A phenylalanine sits midway along the target's binding surface, on a helix studded with lysines and an arginine. The target is an unannotated protein from an unclassified Lentimonas, possibly just one domain of it, and its partner was a 91-residue minibinder. All structures and binding effects here were computed, and none was measured in the laboratory.

Target: MCFSASADEHGHEHEDTPLAEEMSAMGKPFKMLSRTFKKTPDPAKNAEYVAWAETFLKHTKLSAQYTPALVEKLEPAEQKKMEAAYQVAIKESVKTAEQLVVALKAEDYATAKKLLADLNSQKKKGHGKFQEDED

Starting binder: GDDDDDDDLFGEDDFSDDRLWDLVDRADELTDEEIEAFSEDEARKLFNAARREVRFYSGYYELSREDRATWRRAKRLRRRLRRRLRRLRAQ

Predicted complex (target, then binder):
Amino acid sequence: MCFSASADEHGHEHEDTPLAEEMSAMGKPFKMLSRTFKKTPDPAKNAEYVAWAETFLKHTKLSAQYTPALVEKLEPAEQKKMEAAYQVAIKESVKTAEQLVVALKAEDYATAKKLLADLNSQKKKGHGKFQEDED
Amino acid sequence: GDDDDDDDLFGEDDFSDDRLWDLVDRADELTDEEIEAFSEDEARKLFNAARREVRFYSGYYELSREDRATWRRAKRLRRRLRRRLRRLRAQ
């Protein structure tokens, strides 16, 4: 491993963190489910919906193993608080995603749509706390 | 901006339109001529799609390089369409 004066952190050659990779992997299935549930879902395609939700759940669970890089930039007194807040938030999302998989397997689309809205709301609650990177 | 949950996820924009997806992905390649060719209704739908895309990535706990680039493109597209809509509504 070649270590230099953190050029990656000042420049453009930053490798993605494991958490950023997990978030990226969650994003596409969530978008596909959201697009589907904006309209009336087609039960004939339900296996695809379940597969997207299972992918989302998998990567949400994996995200719980990491701490957002922003937390490490905080003052020490705030780091512990923010790490605990992240764990509460990501575990809530895991639970909601588990319910989503169950609802989709049952073809309960009213419940699935509500759970997708809940996941979106949970994402918004964490918005300003953990990602304040660009102007 | 209203940050209500209903409006953000299942709102009245045409989020399922493959054309809108493609345009957001290629936002930096859209010329001013192409932006000016949109009707007010098309510009409004695309503006709302770009706004949703911005909010989608704003909710990430951590962004990959690729997702950050998509987020920035959506922000640029949102700005251009907001200006287009303001011009259309001032007529």
């Amino acid at each position: 491993m070649c270590f230099s004066a953190s050029a990656d952190e000042h420049g453009h050659e930053h490798e993605d963190t494991p958490l950023a990779e997990e978030m990226s992997a969650m994003g596409k299935p969530f978008k596909m489910l959201s697009r589907t549930f904006k309209k009336t879902p087609d039960p004939a395609k339900n296996a695809e919906y379940v597969a997207w939700a299972e992918t989302f759940l998998k990567h949400t669970k994996l995200s719980a193993q990491y701490t957002p890089a922003l937390v490490e930039k905080l003052e020490p007194a705030e780091q512990k608080k923010m790490e605990a807040a992240y764990q509460v938030a990501i575990k809530e999302s895991v639970k909601t995603a588990e319910q989503l998989v169950v609802a989709l397997k049952a073809e309960d689309y009213a419940t699935a749509k509500k759970l997708l809205a809940d996941l979106n709301s949970q994402k918004k609650k964490g918005h300003g706390k953990f990602q304040e990177d660009e102007d | 901006g209203d940050d209500d949950d209903d409006d953000d996820l299942f709102g009245e924009d045409d989020f399922s339109d493959d054309r809108l997806w493609d345009l957001v992905d290629r936002a930096d390649e859209l010329t001013d001529e192409e932006i000016e060719a949109f009707s007010e209704d098309e510009a409004r739908k695309l503006f709302n799609a770009a706004r949703r895309e911005v909010r989608f990535y704003s909710g990430y706990y951590e962004l990959s390089r690729e997702d950050r680039a998509t987020w920035r493109r959506a922000k640029r597209l949102r700005r251009r369409l907001r200006r287009r809509l303001r011009r259309l509504r001032a007529q």

That phenylalanine, Phe30, lay against the binder's Phe56, while a binder loop carrying Tyr61 and Glu62 reached the target's Met23 and Thr17. Each variant was compared with its parent, the best design up to then. Mutations always refer to the binder.

## Variant 1

The pair p.Trp21Phe and p.Leu63Met was predicted to be neutral. The smaller ring at 21 kept the target's Arg35 but left Lys31, and Met63 only grazed the surface, as leucine had. Neither was kept.

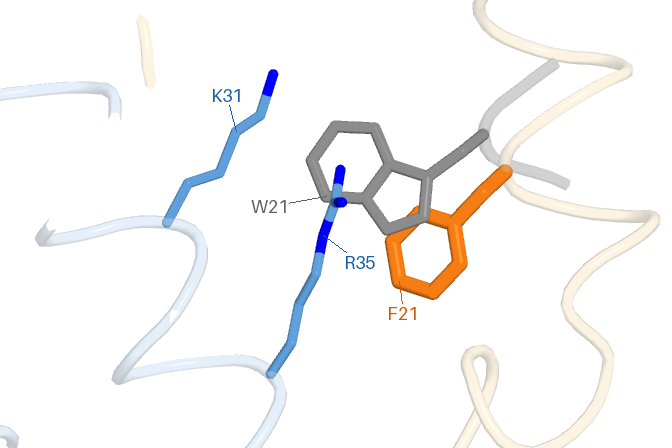
The p.Trp21Phe site beside target Lys31 and Arg35, with the old side chain gray, the new one orange and target residues blue. Throughout, dashed lines are the polar contacts of just the one model drawn; some don't hold up in repeat predictions, and the text doesn't count them.

## Variant 2

With p.Tyr61Phe and p.Ser64Thr, expected affinity hardly changed, and the parent stayed. Phe61 still lay on the target's Met23 and Tyr86, trading Pro68 and Phe130 for Ala89 and Gly126, while Thr64 settled closer to the target. The tyrosine hydroxyl seemed dispensable in this largely nonpolar pocket.

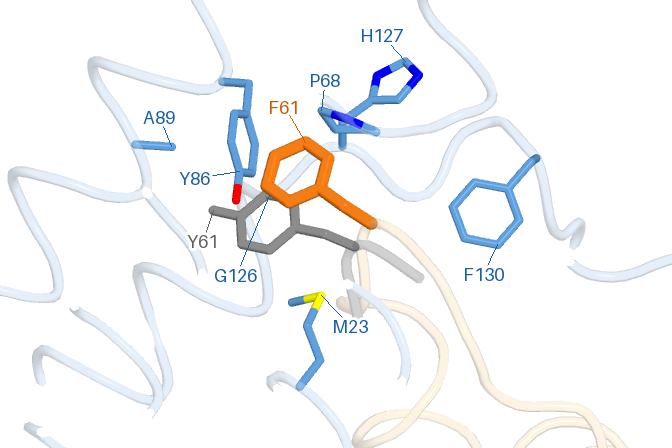
The p.Tyr61Phe site with target Met23, Tyr86 and Phe130.

## Variant 3

Together, p.Phe56Met, p.Glu62Thr and p.Arg68Ile were expected to hurt badly. Glu62 had hydrogen-bonded to the target's Thr17 and Ala69 backbone; threonine, probably too short, did neither. Met56 covered less surface, position 68 remained out of contact, and the binder shifted.

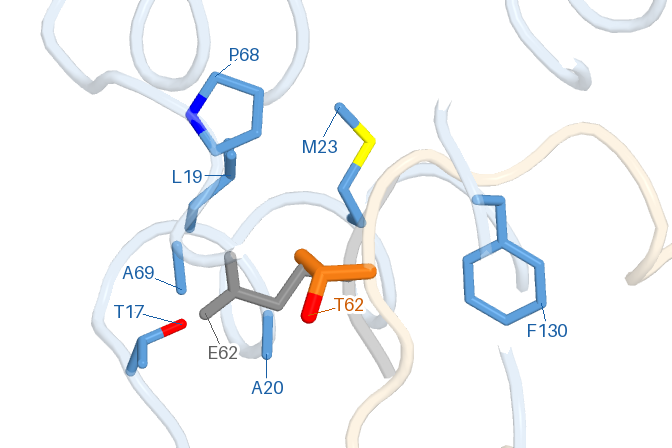
The p.Glu62Thr site with target Thr17, Leu19, Ala20 and Ala69.

## Variant 4

Combining p.Asp5Ala, p.Tyr61Pro and p.Ser64Thr was predicted to be deleterious. Pro61 no longer reached the target's Tyr86. Since Thr64 had been tolerated and Asp5 was peripheral, the missing aromatic ring was the likeliest cause.

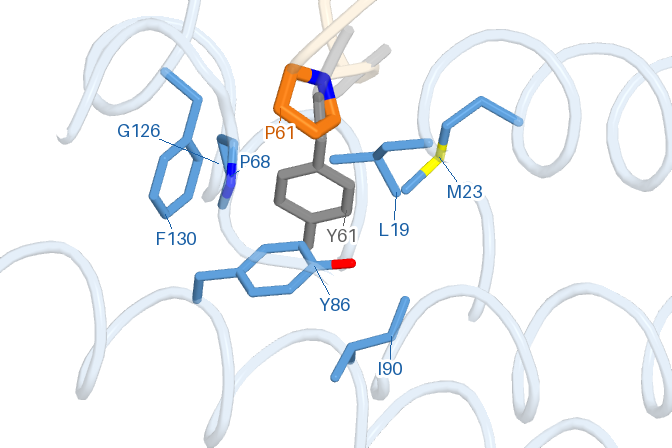
The p.Tyr61Pro site with target Met23, Pro68, Tyr86 and Phe130.

## Variant 5

The mutations p.Phe56Tyr, p.Glu62Ser and p.Leu63Phe were expected to reduce affinity sharply. No reliable binding mode emerged, leaving no new contacts to read. Serine would hardly span Glu62's hydrogen bonds, but the added bulk at 56 or 63 could also have mattered.

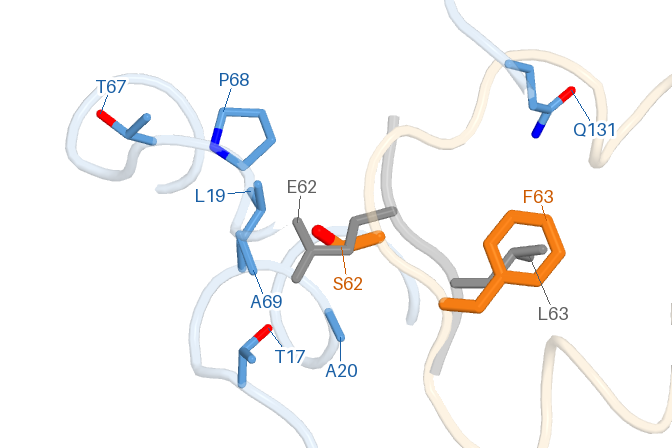
The p.Glu62Ser and p.Leu63Phe sites near target Thr17, Ala69 and Gln131.

## Variant 6

Pairing p.Trp21Phe with p.Arg52Met was expected to help, and this became the parent. Arg52 had found no stable partner, whereas methionine lay against the target's Ser34, Arg35 and Lys38. Phe21 again retained Arg35. The binder's Asp18 and Asp25 gained salt bridges to target Lys39 and Arg35, although its Leu9 lost packing.

As Phe21 had appeared in a neutral variant, Met52 was the more plausible contributor. It removed a positive charge facing a basic patch and offered a greasy surface to the carbon stems of those side chains.

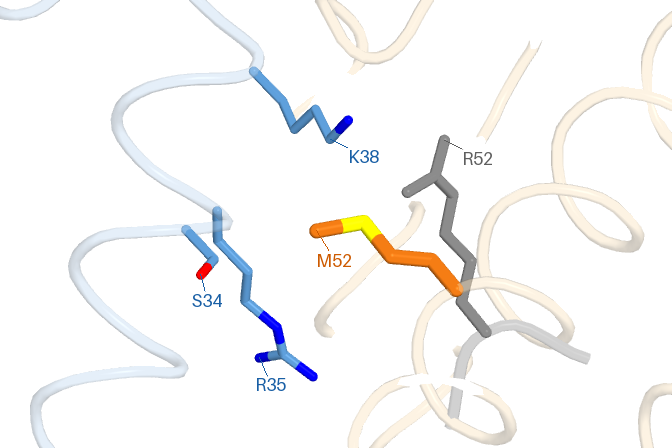
The p.Arg52Met site with target Ser34, Arg35 and Lys38.

## Variant 7

The set p.Met52Phe, p.Glu62Ala and p.Ser64Asp was predicted to be strongly deleterious. Phe52 kept methionine's partners, but Ala62 forfeited the hydrogen bonds to target Thr17 and Ala69. Asp64 bonded to the target's Ser24 while bringing its negative charge close to Asp16, a possible further cost.

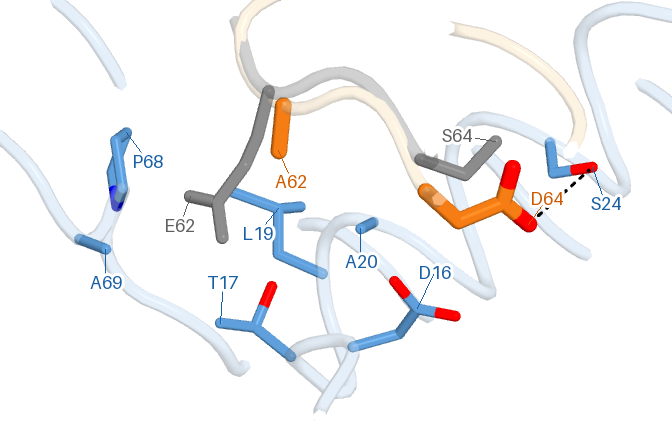
The p.Glu62Ala and p.Ser64Asp sites with target Asp16, Thr17, Ser24 and Ala69.

## Variant 8

Introducing p.Phe21Met and p.Tyr60Phe was expected to hurt. Met21 still met the target's Arg35, and Phe60 extended beyond Met23 to Met26, Gly27 and Lys123. However, the binder moved and its Asp18 and Asp25 salt bridges broke, perhaps outweighing the extra packing.

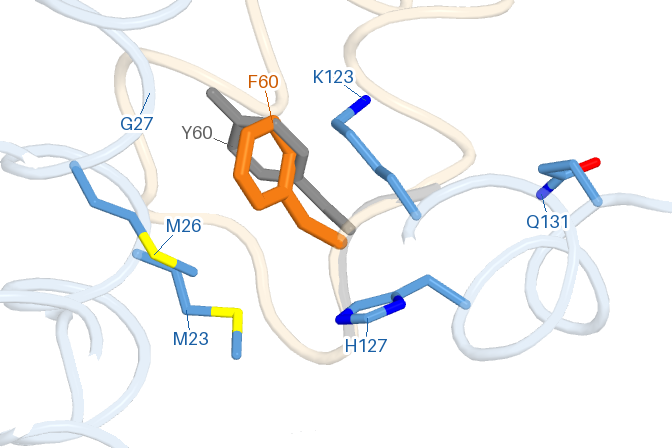
The p.Tyr60Phe site with target Met23, Met26, Gly27 and Lys123.

## Variant 9

For p.Phe56Trp, p.Ser64Tyr and p.Arg65His, the prediction was a large drop in affinity. Trp56 stayed on the target's Phe30 and Lys31, and Tyr64 spread over more surface. His65, shorter and mostly uncharged, lost arginine's salt bridges to target Glu13 and Asp16. The binder's Met52 and Asp25 also released target Arg35, so the blame could not be localized.

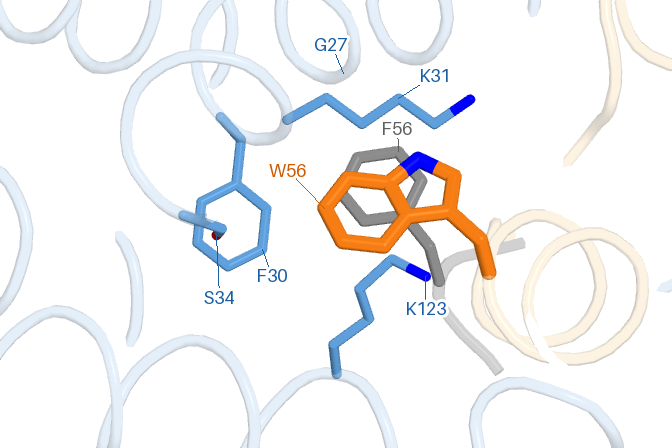
The p.Phe56Trp site with target Gly27, Phe30, Lys31 and Lys123.

## Variant 10

Making p.Phe21Met, p.Glu53Arg and p.Gly59Ala was expected to hurt severely. The complex could not be modelled with confidence. Glu53 had paired with the target's Lys31 and Arg35, making charge reversal an obvious suspect, though a methyl at 59 might also have crowded target Lys123.

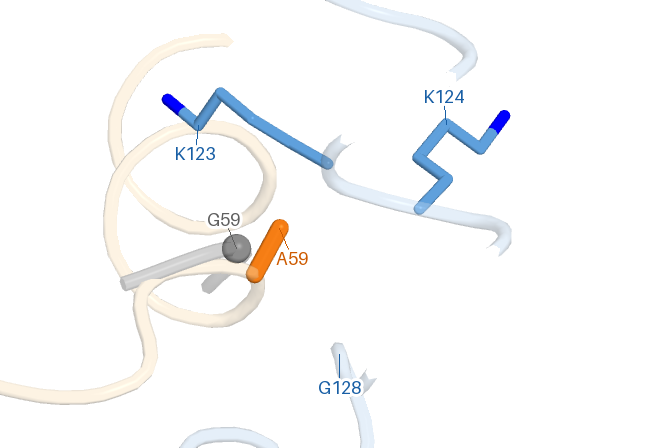
The p.Gly59Ala site, with the variant laid onto the parent's pose, near target Lys123, Lys124 and Gly128.

## Variant 11

The trio p.Met52Ala, p.Glu53Val and p.Arg79Ala was predicted to be highly deleterious. Ala52 and Val53 both fell out of contact, giving up packing and salt bridges along the target's basic helix. Position 79 had no steady partner before or after, which pointed to the other two.

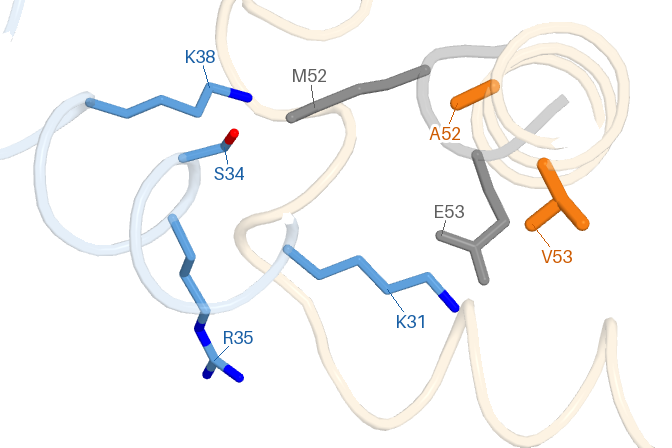
The p.Met52Ala and p.Glu53Val sites with target Lys31, Ser34, Arg35 and Lys38.

## Variant 12

Two conservative mutations, p.Phe21Tyr and p.Glu53Asp, were expected to reduce affinity. Tyr21 kept the target's Arg35, but Asp53 paired only with Lys31, and binder Met52 lost part of its packing. Glutamate's extra methylene apparently helped it reach both basic residues.

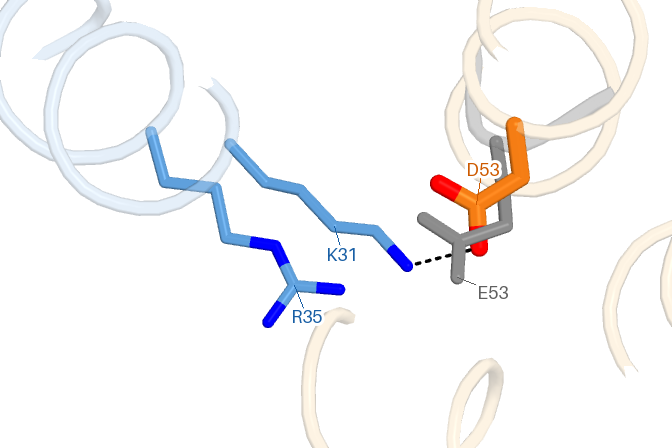
The p.Glu53Asp site with target Lys31 and Arg35.

## Variant 13

The combination of p.Asp5Glu and p.Arg78Gln was predicted to be deleterious. Neither position held a lasting contact in either design, so the interface offered no explanation.

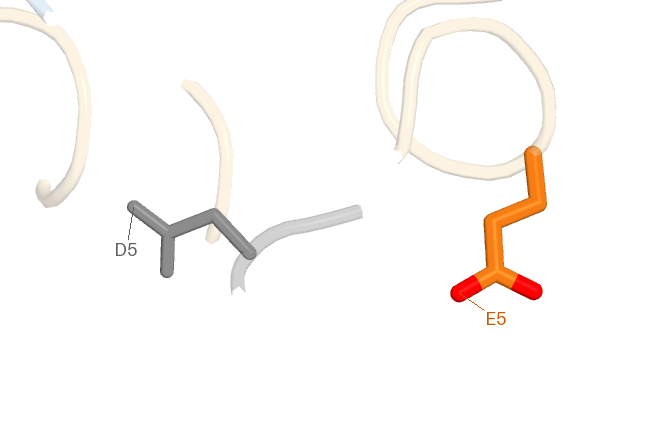
The p.Asp5Glu site, with the parent laid onto the new pose and no target residue near enough to draw.

## Variant 14

With p.Ser58Ala, p.Glu62Gln and p.Ser64Glu, expected affinity fell steeply. No dependable pose was found. Glutamine preserved the length at 62 but not the charge, and Glu64 added an acid near the target's Asp16; either might have unsettled the loop.

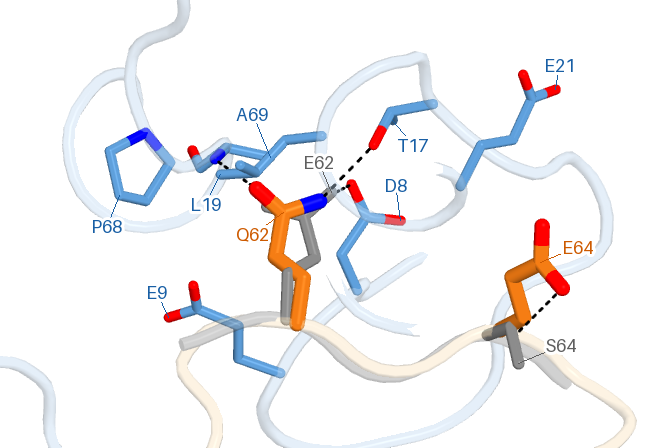
The p.Glu62Gln and p.Ser64Glu sites near target Thr17, Leu19, Glu21 and Ala69.

## Variant 15

Near the binder's amino terminus, p.Asp6Leu, p.Leu9Pro and p.Phe15Leu were expected to hurt. Position 6 stayed clear of the target, Pro9 lost a marginal contact with target Lys38, and Leu15 still rested on that lysine. Binder Met52 slipped off target Ser34 and Arg35, suggesting an indirect effect.

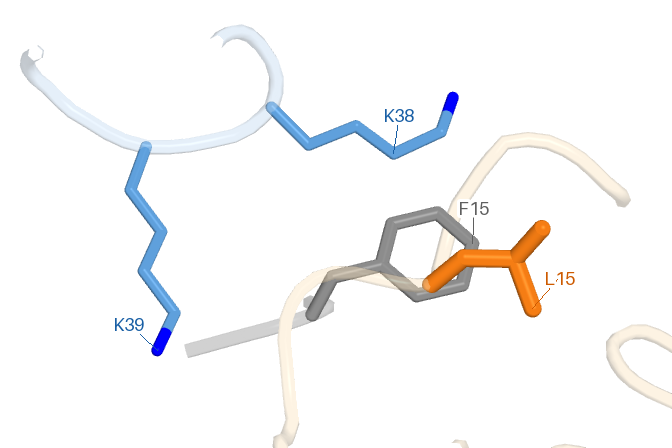
The p.Phe15Leu site with target Lys38 and Lys39.

## Variant 16

The pairing of p.Asp6Tyr and p.Glu62Asp was predicted to reduce affinity. Tyr6 found no partner, and Asp62 preserved the hydrogen bonds to target Thr17 and Ala69, which may explain why the loss was milder than in earlier variants at 62. The shorter side chain may still have tugged the binder out of place, since its Met52 again lost packing.

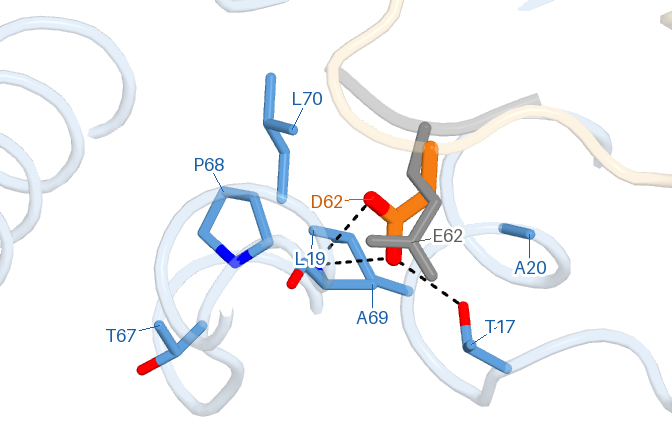
The p.Glu62Asp site with target Thr17, Pro68 and Ala69.

## Variant 17

Taken together, p.Phe56Tyr, p.Tyr57Ala and p.Arg65Glu were expected to hurt greatly. Tyr56 added a hydrogen bond to the target's Ser34, but Ala57 lost the one to Lys31. Glu65 abandoned the salt bridges to target Glu13 and Asp16, placing a probably unwelcome acid beside that acidic loop.

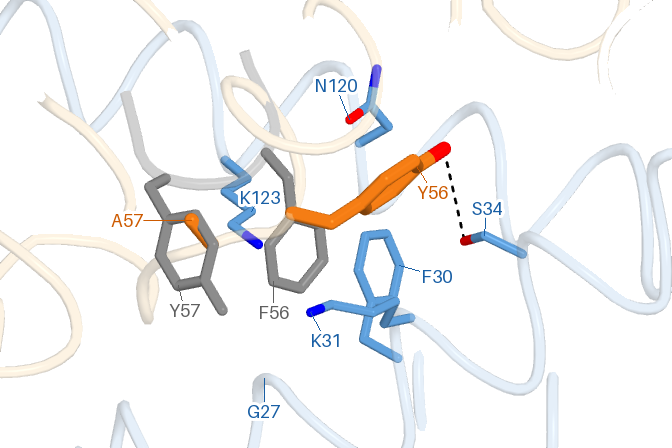
The p.Phe56Tyr and p.Tyr57Ala sites with target Phe30, Lys31 and Ser34.

## Variant 18

The mutations p.Ser16Ile, p.Phe56Leu and p.Tyr60Pro were expected to enhance affinity, and all were kept. Serine had only brushed the target's Lys39, whereas Ile16 packed along Lys38. Leu56 held target Phe30 and Lys31 but lost the backbone bond to Lys123, and Pro60 merely skimmed Met23. The binder's Leu9 returned to target Phe30. New nonpolar packing or a proline-stiffened loop could have helped, but no variant separated them.

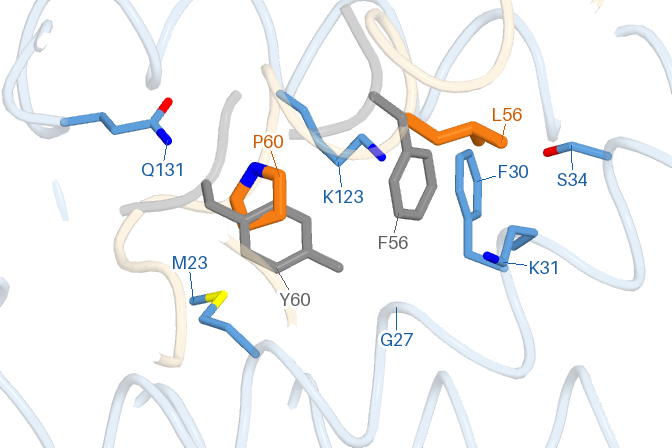
The p.Phe56Leu and p.Tyr60Pro sites with target Met23, Phe30, Lys31 and Gln131.

## What the target favored

Variant 18 was the best overall, carrying p.Ser16Ile, p.Trp21Phe, p.Arg52Met, p.Phe56Leu and p.Tyr60Pro. Its interface was confidently modelled and its predicted binding far better than at the start.

Final binder: GDDDDDDDLFGEDDFIDDRLFDLVDRADELTDEEIEAFSEDEARKLFNAARMEVRLYSGPYELSREDRATWRRAKRLRRRLRRRLRRLRAQ

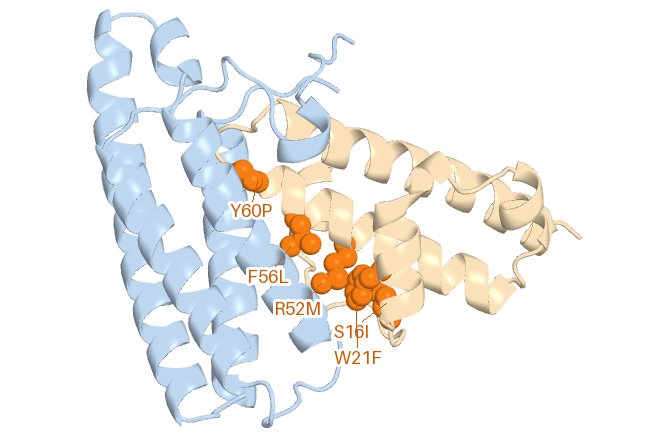
The final complex, with the target pale blue, the binder pale orange and side chains differing from the start as orange spheres.

Along the target's basic helix, the predictions favored nonpolar side chains against the lysine and arginine stems, supplied by binder Ile16, Phe21 and Met52, and acids at their tips, from binder Asp18, Asp25 and Glu53. Binder Tyr57 added a hydrogen bond to target Lys31. Leucine at 56 sufficed to cover the target's Phe30, with binder Leu9 and Phe10 packing nearby.

Farther along, they favored an aromatic ring at 61 against target Met23 and Tyr86, glutamate at 62 for target Thr17 and the Ala69 backbone, and arginine at 65 beside the acidic loop. Every variant that replaced Glu53, Glu62 or Arg65 fared worse, though always with other mutations present. The predictions argued against shortening or neutralizing those residues, placing like charges near the target's charged patches, and adding bulk simply to touch more surface.